# Reshaping a β-Sheet Minibinder Against an Lrp/AsnC-Family Regulator

## The starting design and how it sits

The target is an Lrp/AsnC-family transcriptional regulator from Nitrososphaerota, possibly a single domain of it. Proteins of this family are DNA-binding regulators of transcription.

Target sequence: MSMVNAYVLICCDLAASEKVVEELEKIDGVQEVSPVSGVYDIIVQISASTEDELKSIYMEIRKMKKVLTTITLIVSKTL

The binder is a minibinder of 75 residues, built largely from β-strands.

Starting design: GEVTIHSDDYTFRISAPENEPPTLSIYKKGEDTPLATVTLDKKVLKDDDVISLRFEDGNLIIEVGGYRKTVPLNQ

Structure prediction before any mutation:
Amino acid sequence: MSMVNAYVLICCDLAASEKVVEELEKIDGVQEVSPVSGVYDIIVQISASTEDELKSIYMEIRKMKKVLTTITLIVSKTL
Amino acid sequence: GEVTIHSDDYTFRISAPENEPPTLSIYKKGEDTPLATVTLDKKVLKDDDVISLRFEDGNLIIEVGGYRKTVPLNQ
């Protein structure tokens, strides 16, 4: 039984970061949401049972109105 | 800022200084020296890019766009 994990680095409008965090926490498959500082504003851990499902989640994140840009790190282990 | 991510036997550290491109460093759990460091800049990455980190046969394979790097993990 294995899950596929990814970490999404999010750049958003600074004034919107609290609302973006609240909305991210409502997305199915989001495990942890952490505010950060620097070039990116938020890091999100997401999990799914397949890479296709994982893609659906980070595509949903990219489509959020206040999200400006993202970088997604997919971490997988071959069994 | 700096963000640390723990995944199984490895730690990923993302360093995002205000005036420089972010970097990704990969550490073996409990170690201070990174196994690899990758710059997440526009030459390697575009906005909304996906970086694949795959652990295979004692190697970490890093893929993004047309770029691939293989890092041996048993040093």
């Amino acid at each position: 039984m294995s899950m596929v994990n990814a970490y999404v680095l999010i750049c958003c409008d600074l004034a919107a970061s609290e609302k973006v965090v609240e909305e991210l926490e409502k997305i199915d498959g989001v495990q942890e949401v952490s505010p950060v500082s620097g070039v990116y504003d938020i890091i999100v851990q997401i999990s799914a049972s397949t890479e296709d499902e994982l893609k659906s989640i980070y595509m949903e994140i990219r489509k959020m109105k206040k999200v400006l840009t993202t970088i997604t790190l997919i971490v997988s282990k071959t069994l | 800022g700096e963000v640390t991510i723990h995944s199984d036997d490895y730690t990923f550290r993302i360093s995002a200084p205000e005036n420089e491109p972010p970097t990704l460093s990969i550490y073996k759990k409990g170690e201070d020296t990174p196994l690899a460091t990758v710059t997440l800049d526009k030459k390697v990455l575009k906005d909304d890019d996906v970086i694949s980190l795959r652990f295979e046969d004692g190697n970490l394979i890093i893929e993004v766009g047309g770029y691939r790097k293989t890092v041996p993990l048993n040093q």

The structures are computer models, and the rankings are calculated from the interfaces in those models, not measured. Whether any of these designs really binds is unknown.

In the starting model, the binder's fifth strand lies beside a target strand running from T69 to T78. Binder residues D49, I51, L53 and F55 pair with it backbone to backbone, as neighboring strands in a sheet do. Their side chains add contacts: I51 rests on the target's I71 and L73, and F55 covers V75 and K77. V50 reaches the target's Y58, T72 and I74.

The binder's first two strands supply more greasy surface. V3 meets the target's V36 and I43, I5 meets Y7, F12 meets V75, and I14 meets L9. In the loops, P22 touches the target's V39 and Y40, while D48 bonds with R62 and T70. This design is the first baseline.

## Trial 1: E20→F, P22→D, L40→W, I51→E

Three of these edits fall in binder loops; I51→E is in strand 5. The edited design falls far behind in the prediction, and the baseline stays. In the baseline, I51 nestles against the target's I71 and L73, P22 touches V39 and Y40, and E20 and L40 make only grazing contact. After the edits, the model finds no placement it can trust. A likely contributor is the charge that I51→E sets against greasy side chains, though the four edits cannot be separated.

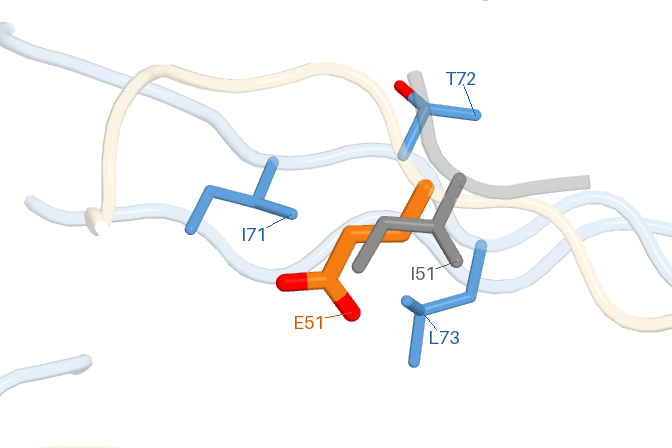
The edit I51→E, with the old side chain in gray, the new one in orange, and the target's I71, T72 and L73 in blue. Throughout, dashed lines are the polar contacts of just the one model drawn; the text follows the consensus of the predictions, so the two can differ.

## Trial 2: V3→E, D47→L, L53→W

These edits touch strand 1, the loop before strand 5, and strand 5 itself. The result is a much poorer predicted binder, so the baseline is kept. V3 had been lying on the target's V36 and I43, D47 on T69, and L53 on V75 while its backbone paired with I74 and S76. None of this survives in a dependable model. Placing a charged glutamate where V3 met greasy residues probably hurts, but the other two edits may share the blame.

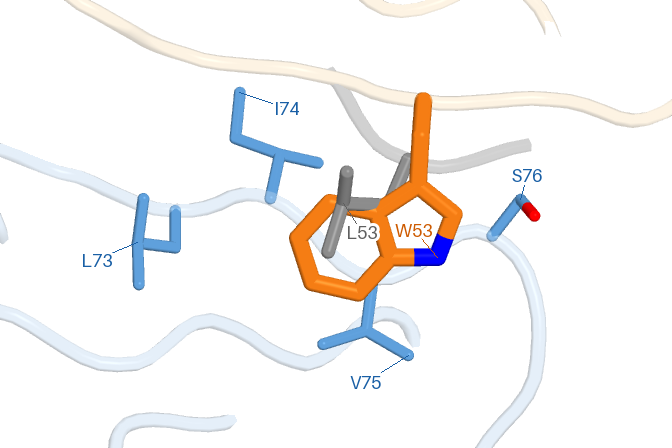
The edit L53→W beside the target's L73, I74, V75 and S76.

## Trial 3: P22→E, L45→F, V50→D, F55→L

Two loop positions and two strand 5 positions change together. Predicted binding is far weaker, and the baseline carries on. Before the edits, V50 sits against the target's Y58, T72 and I74, L45 against I71, P22 against V39 and Y40, and F55 against V75 and K77. Afterward the predicted arrangement is too uncertain to read. V50→D swaps a greasy side chain for a charged one, which plausibly contributes; the trial cannot say how much.

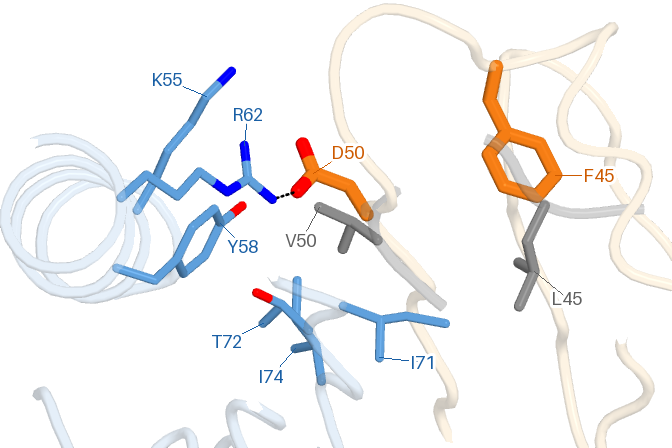
The edits V50→D and L45→F near the target's K55, Y58, R62, I71, T72 and I74.

## Trial 4: I51→V

This single edit trims one side chain in strand 5. The variant comes out behind in the prediction, and I51 stays in the baseline. V51 keeps the backbone pairing with the target's T72 and I74 and still touches L73, but it loses I71. Elsewhere, the binder's F12 lets go of the target's V75. The likely reason is size: valine is smaller than isoleucine and covers less greasy surface.

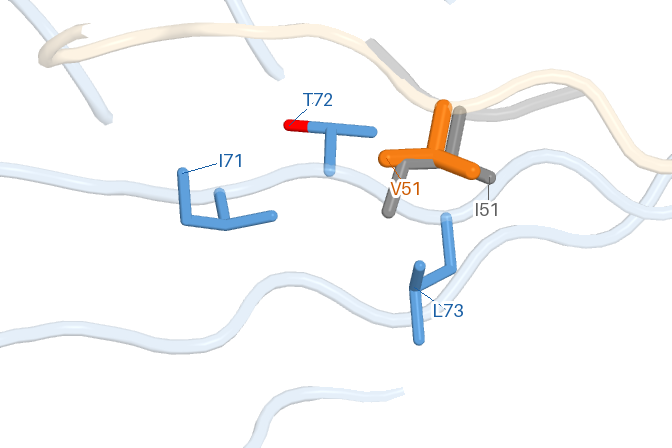
The edit I51→V beside the target's I71, T72 and L73.

## Trial 5: D49→G, V50→K, L73→A

The first two edits sit where the loop enters strand 5; the third is the binder's own L73, near its tail, which has no steady contact with the target. The trio ranks far lower in the prediction, leaving the baseline unchanged. D49 had paired with the backbone of the target's T72, and V50 had rested on Y58, T72 and I74. The new model gives no reliable interface. Lysine's charge probably suits V50's partly greasy surroundings poorly, but D49→G could matter as well.

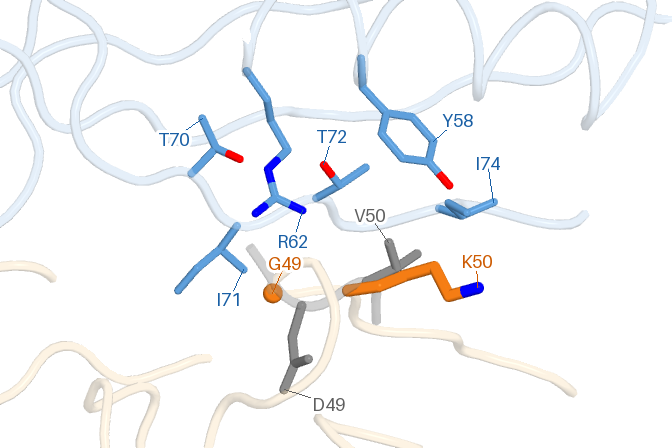
The edits V50→K and D49→G near the target's Y58, R62, T70, I71, T72 and I74.

## Trial 6: D49→N

The edit replaces a charged side chain with a neutral one of similar size, just before strand 5. It comes out ahead in the prediction, and N49 enters the baseline. The backbone pairing with the target's T72 remains, while N49's side chain adds a hydrogen bond to the backbone of T70 and rests on I71. Nearby contacts reshuffle: V3 gains L9 but loses I43, and D48 gives up its backbone pairing with T70. The polar, uncharged amide is probably what suits this spot.

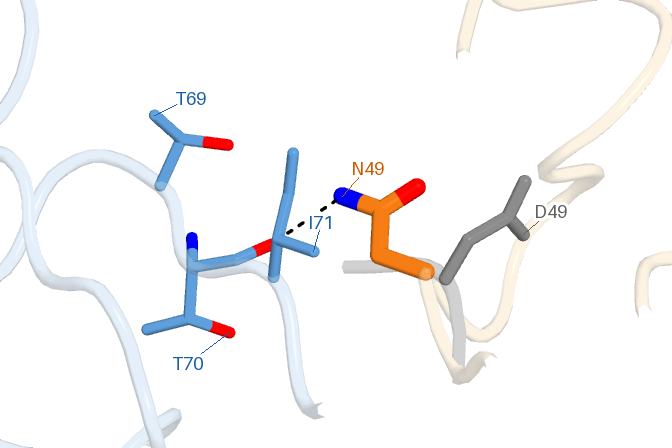
The edit D49→N beside the target's T69, T70 and I71.

## Trial 7: F12→L, I14→N, L24→A, N49→M

Two edits lie in strand 2, one in strand 3, and one at the newly changed position 49. This design is a far poorer predicted binder, and the baseline holds. There, F12 covers the target's L73 and V75, I14 touches L9, L24 touches L73, and N49 bonds to T70. With all four replaced, no trustworthy pose emerges. The group removes aromatic, greasy and hydrogen-bonding side chains at once, so the loss is unsurprising but cannot be assigned to any one of them.

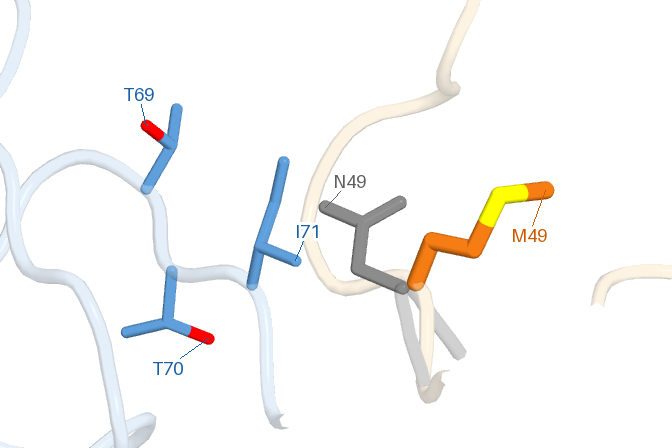
The edit N49→M beside the target's T69, T70 and I71.

## Trial 8: S52→V

Position 52 is in strand 5, where serine only grazes the target's I74. The prediction hardly moves, and the baseline keeps S52. Valine does settle against I74, a sensible greasy pairing, yet that added contact brings no clear change in rank.

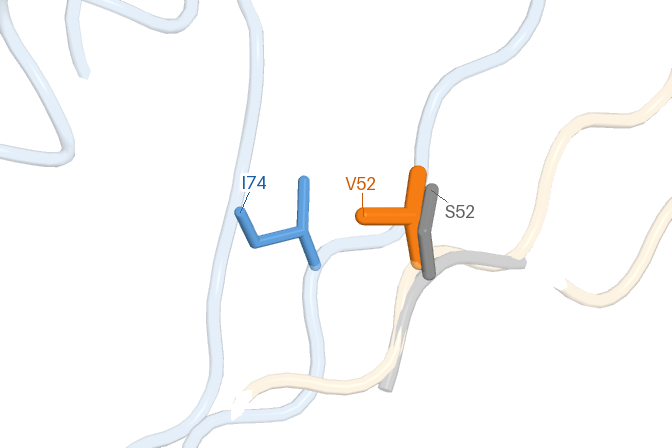
The edit S52→V beside the target's I74.

## Trial 9: K42→E

K42 is in a binder loop with no steady contact to the target. Reversing its charge leaves predicted binding about level, and the baseline is retained. E42 makes no steady contact either, which fits the result. The binder's V3 picks up the target's Y40, with no visible benefit.

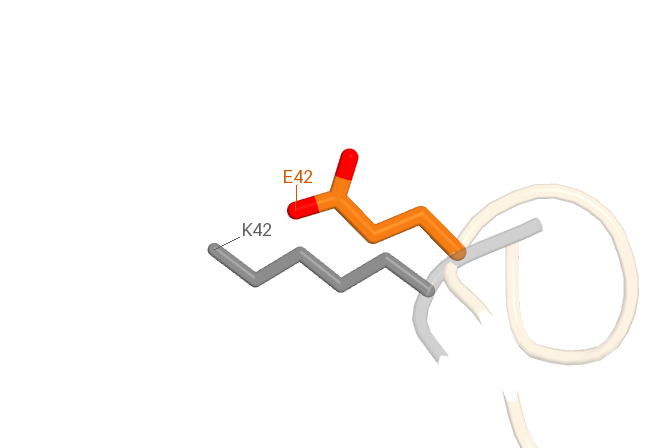
The edit K42→E, with no target residue close enough to be drawn.

## Trial 10: F55→L

F55 stands near the end of strand 5, covering the target's V75 and K77 while its backbone pairs with S76 and T78. With leucine here, predicted binding is weaker, so F55 remains. L55 keeps a backbone hydrogen bond to T78 and moves onto L79, which the binder's L60 also reaches, but the contacts with V75, S76 and K77 go. Leucine is smaller and lacks the aromatic ring, which probably explains the drop.

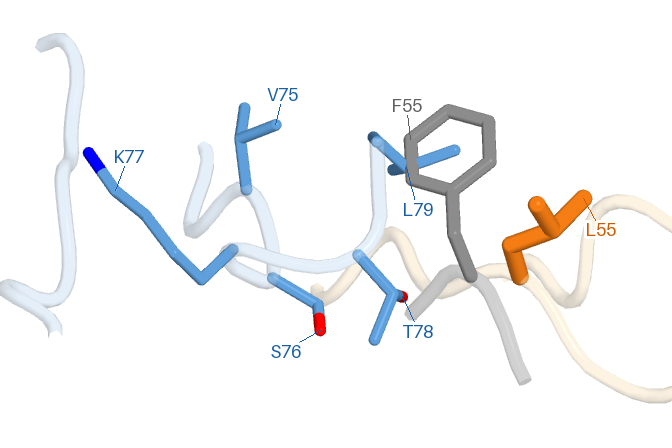
The edit F55→L beside the target's V75, S76, K77, T78 and L79.

## Trial 11: V3→L, E18→A, I51→A, S52→A

These edits span strand 1, a loop, and two neighbors in strand 5. Together they rank lower in the prediction, and the baseline stands. L3 holds V3's contacts with the target's L9 and V36 and adds I43. E18 has no steady contact before or after, and position 52 still only grazes I74. A51 keeps its backbone pairing but no longer reaches L73. Alanine's small size there is a plausible cause, not an isolated one.

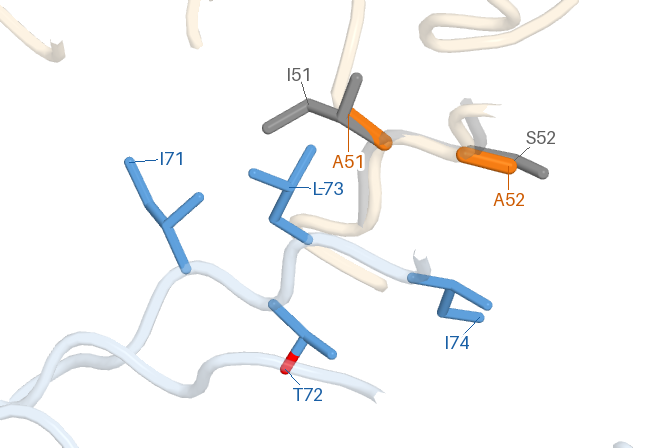
The edits I51→A and S52→A beside the target's I71, T72, L73 and I74.

## Trial 12: D41→N, N49→D, I51→L

One loop edit joins a return to aspartate at position 49 and a reshaped side chain at 51. The combination falls far behind in the prediction and is not carried forward. D49 keeps its backbone pairing with the target's T72 but loses the side-chain bond to T70 and the contact with I71. L51 holds the same contacts as I51, and position 41 has none. Farther away, I14 leaves L9 and F12 leaves L73. Losing N49's neutral amide probably hurts, though the contacts do not fully explain so large a drop.

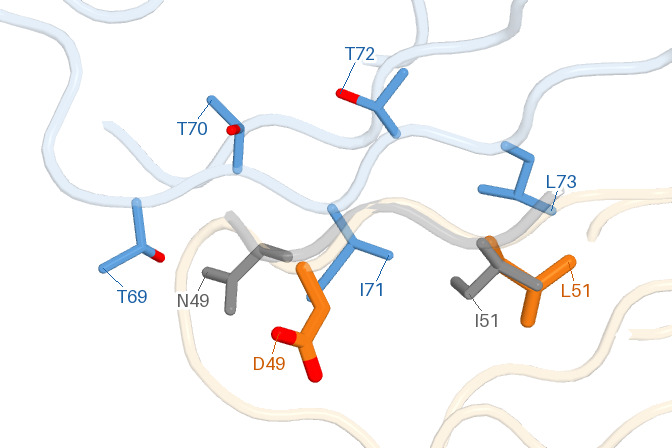
The edits I51→L and N49→D beside the target's T69, T70, I71, T72 and L73.

## Trial 13: S7→E, F12→Y, I26→V, S52→V

The edits fall in strands 1, 2, 3 and 5. The set is a better predicted binder, and all four edits join the baseline. S7 had only grazed the target's Y7 and V75; E7 hydrogen-bonds to N5 and Y7 and forms a salt bridge with K77. Y12 keeps F12's contacts with L73 and V75, V52 rests on I74, and position 26 stays clear of the target. Opposite charges at E7 and K77 offer a likely reason, but four edits arrive together.

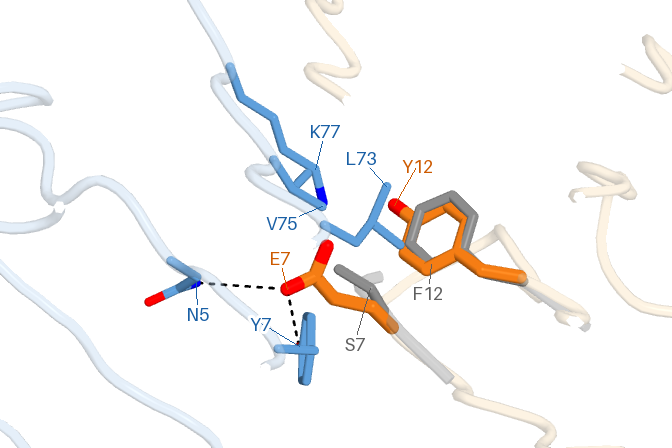
The edits S7→E and F12→Y near the target's N5, Y7, L73, V75 and K77.

## Trial 14: I5→L, E7→Q, R54→Y, E56→M

Two strand 1 edits combine with two in strand 5. Predicted binding is much weaker, and the baseline is unchanged. Q7 loses the bonds to the target's N5 and Y7 and the salt bridge with K77, and the binder's D8 loses its own link to K77. Y54 gives up R54's salt bridge with the target's E51, and L5 no longer reaches I43. Lost charge pairing is a reasonable explanation, but the edits remain entangled.

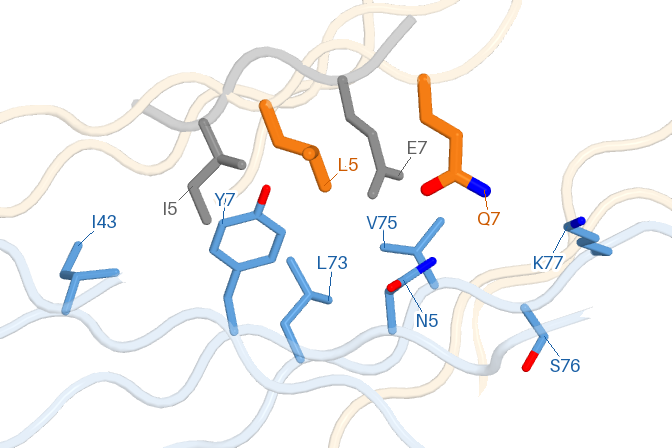
The edits E7→Q and I5→L near the target's N5, Y7, I43, L73, V75, S76 and K77.

## Trial 15: E7→M

Here position 7 in strand 1 changes alone. The variant ranks far lower in the prediction, so E7 stays. M7 rests on the target's Y7 and V75, but the hydrogen bonds to N5 and Y7 and the salt bridge with K77 are gone. F55 also loses its backbone pairing with T78. Methionine carries no charge to answer K77, and its greasy contacts apparently do not compensate.

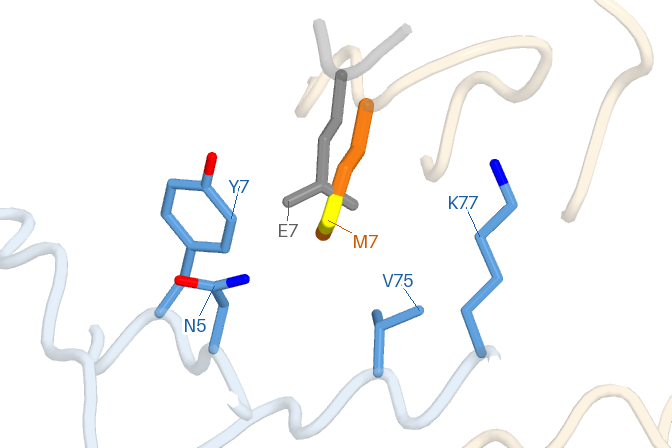
The edit E7→M beside the target's N5, Y7, V75 and K77.

## Trial 16: L35→I

L35 is in strand 4, away from the target. Swapping it for isoleucine makes no real difference to the prediction, and the baseline keeps leucine. Neither side chain has a steady target contact, and the two are alike in size and greasiness.

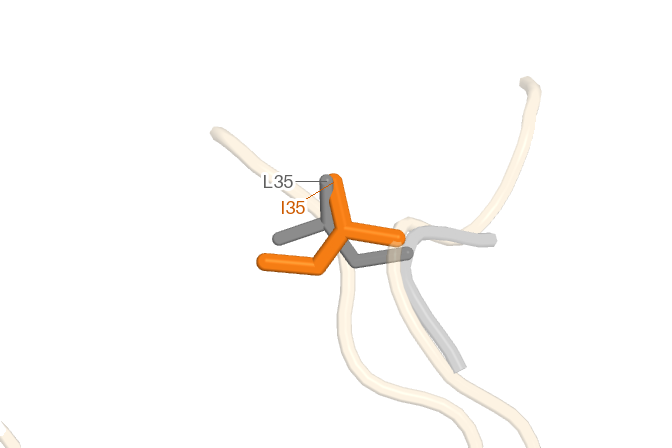
The edit L35→I, with no target residue close enough to be drawn.

## Trial 17: G1→S, E20→R, P22→K

All three edits are in loops, one of them at the very start of the chain. The trio comes out ahead in the prediction and becomes part of the baseline. G1 had grazed the target's S37, G38 and V39; S1 rests on G38, and its side chain hydrogen-bonds to the backbone of V39. R20 makes no steady contact, K22 trades P22's contact with I71 for a light touch on Y40, and V3 leaves V36. Serine's polar side chain may help, but no trial isolates it.

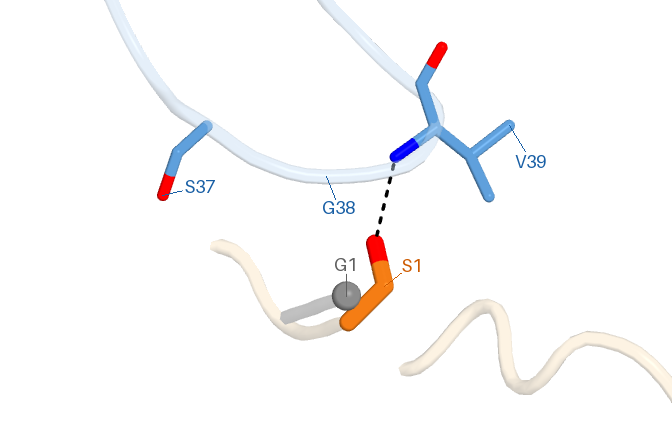
The edit G1→S beside the target's S37, G38 and V39.

## Trial 18: I5→L, Y10→N, L40→M

The edits lie in strand 1, strand 2 and a loop. The design is a far poorer predicted binder, and the baseline remains. The whole binder shifts on the target. L5 touches Y7 and V75 but not I43, N10 loses Y10's slight contact with K77, and M40 gains I71. In the shifted pose, S1 loses its bond to V39 and E7 its contacts with Y7. Leucine's different shape at position 5 may contribute, but the contacts cannot single out one edit.

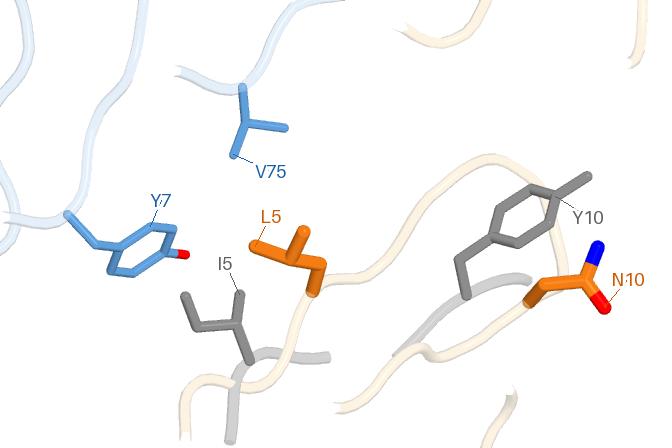
The edits I5→L and Y10→N near the target's Y7 and V75, with the old binder laid onto the new pose.

## The final design

The baseline set in trial 17 is the overall best. It ranks far higher than the starting design in the prediction, and its modelled interface is confident.

Final design: SEVTIHEDDYTYRISAPENRPKTLSVYKKGEDTPLATVTLDKKVLKDDNVIVLRFEDGNLIIEVGGYRKTVPLNQ

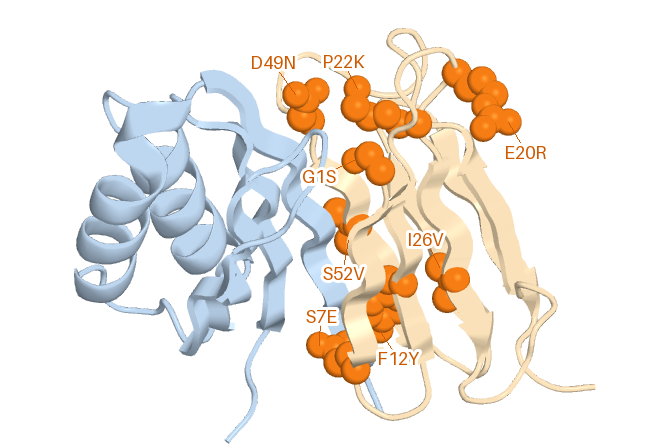
The whole final complex, with the target in pale blue, the binder in pale orange, and the side chains that differ from the start as orange spheres.

## What this target wants from a binder

The predictions favor a binder strand that pairs with the target's T69–T78 strand and fills the greasy patches along it. At position 51, isoleucine is the best choice seen: valine alone does worse, and alanine, leucine and glutamate all appear in groups that fall behind. Position 55 favors phenylalanine, whose broad ring covers the target's V75 and K77. Position 50 probably wants a greasy side chain, since both groups that put a charge there fail badly.

Just before that strand, position 49 favors asparagine, neutral and able to bond to the backbone of T70. At position 7, glutamate is strongly favored over methionine, in keeping with its salt bridge to the target's K77. At position 1, serine is promising but untested alone.

Strands 1 and 2 should present greasy or aromatic side chains at positions 3, 5, 12 and 14 to the target's Y7, L9, I43, L73 and V75. The evidence there comes only from grouped edits, though leucine at position 5 appears in two groups that drop sharply.

What to avoid is charge against the greasy patches, shortened side chains at position 51, and the loss of the charge facing K77. Positions 35 and 42, away from the target, tolerate the single edits tried, and position 52 accepts serine or valine about equally. An added contact is therefore not, by itself, a sign of a better predicted binder.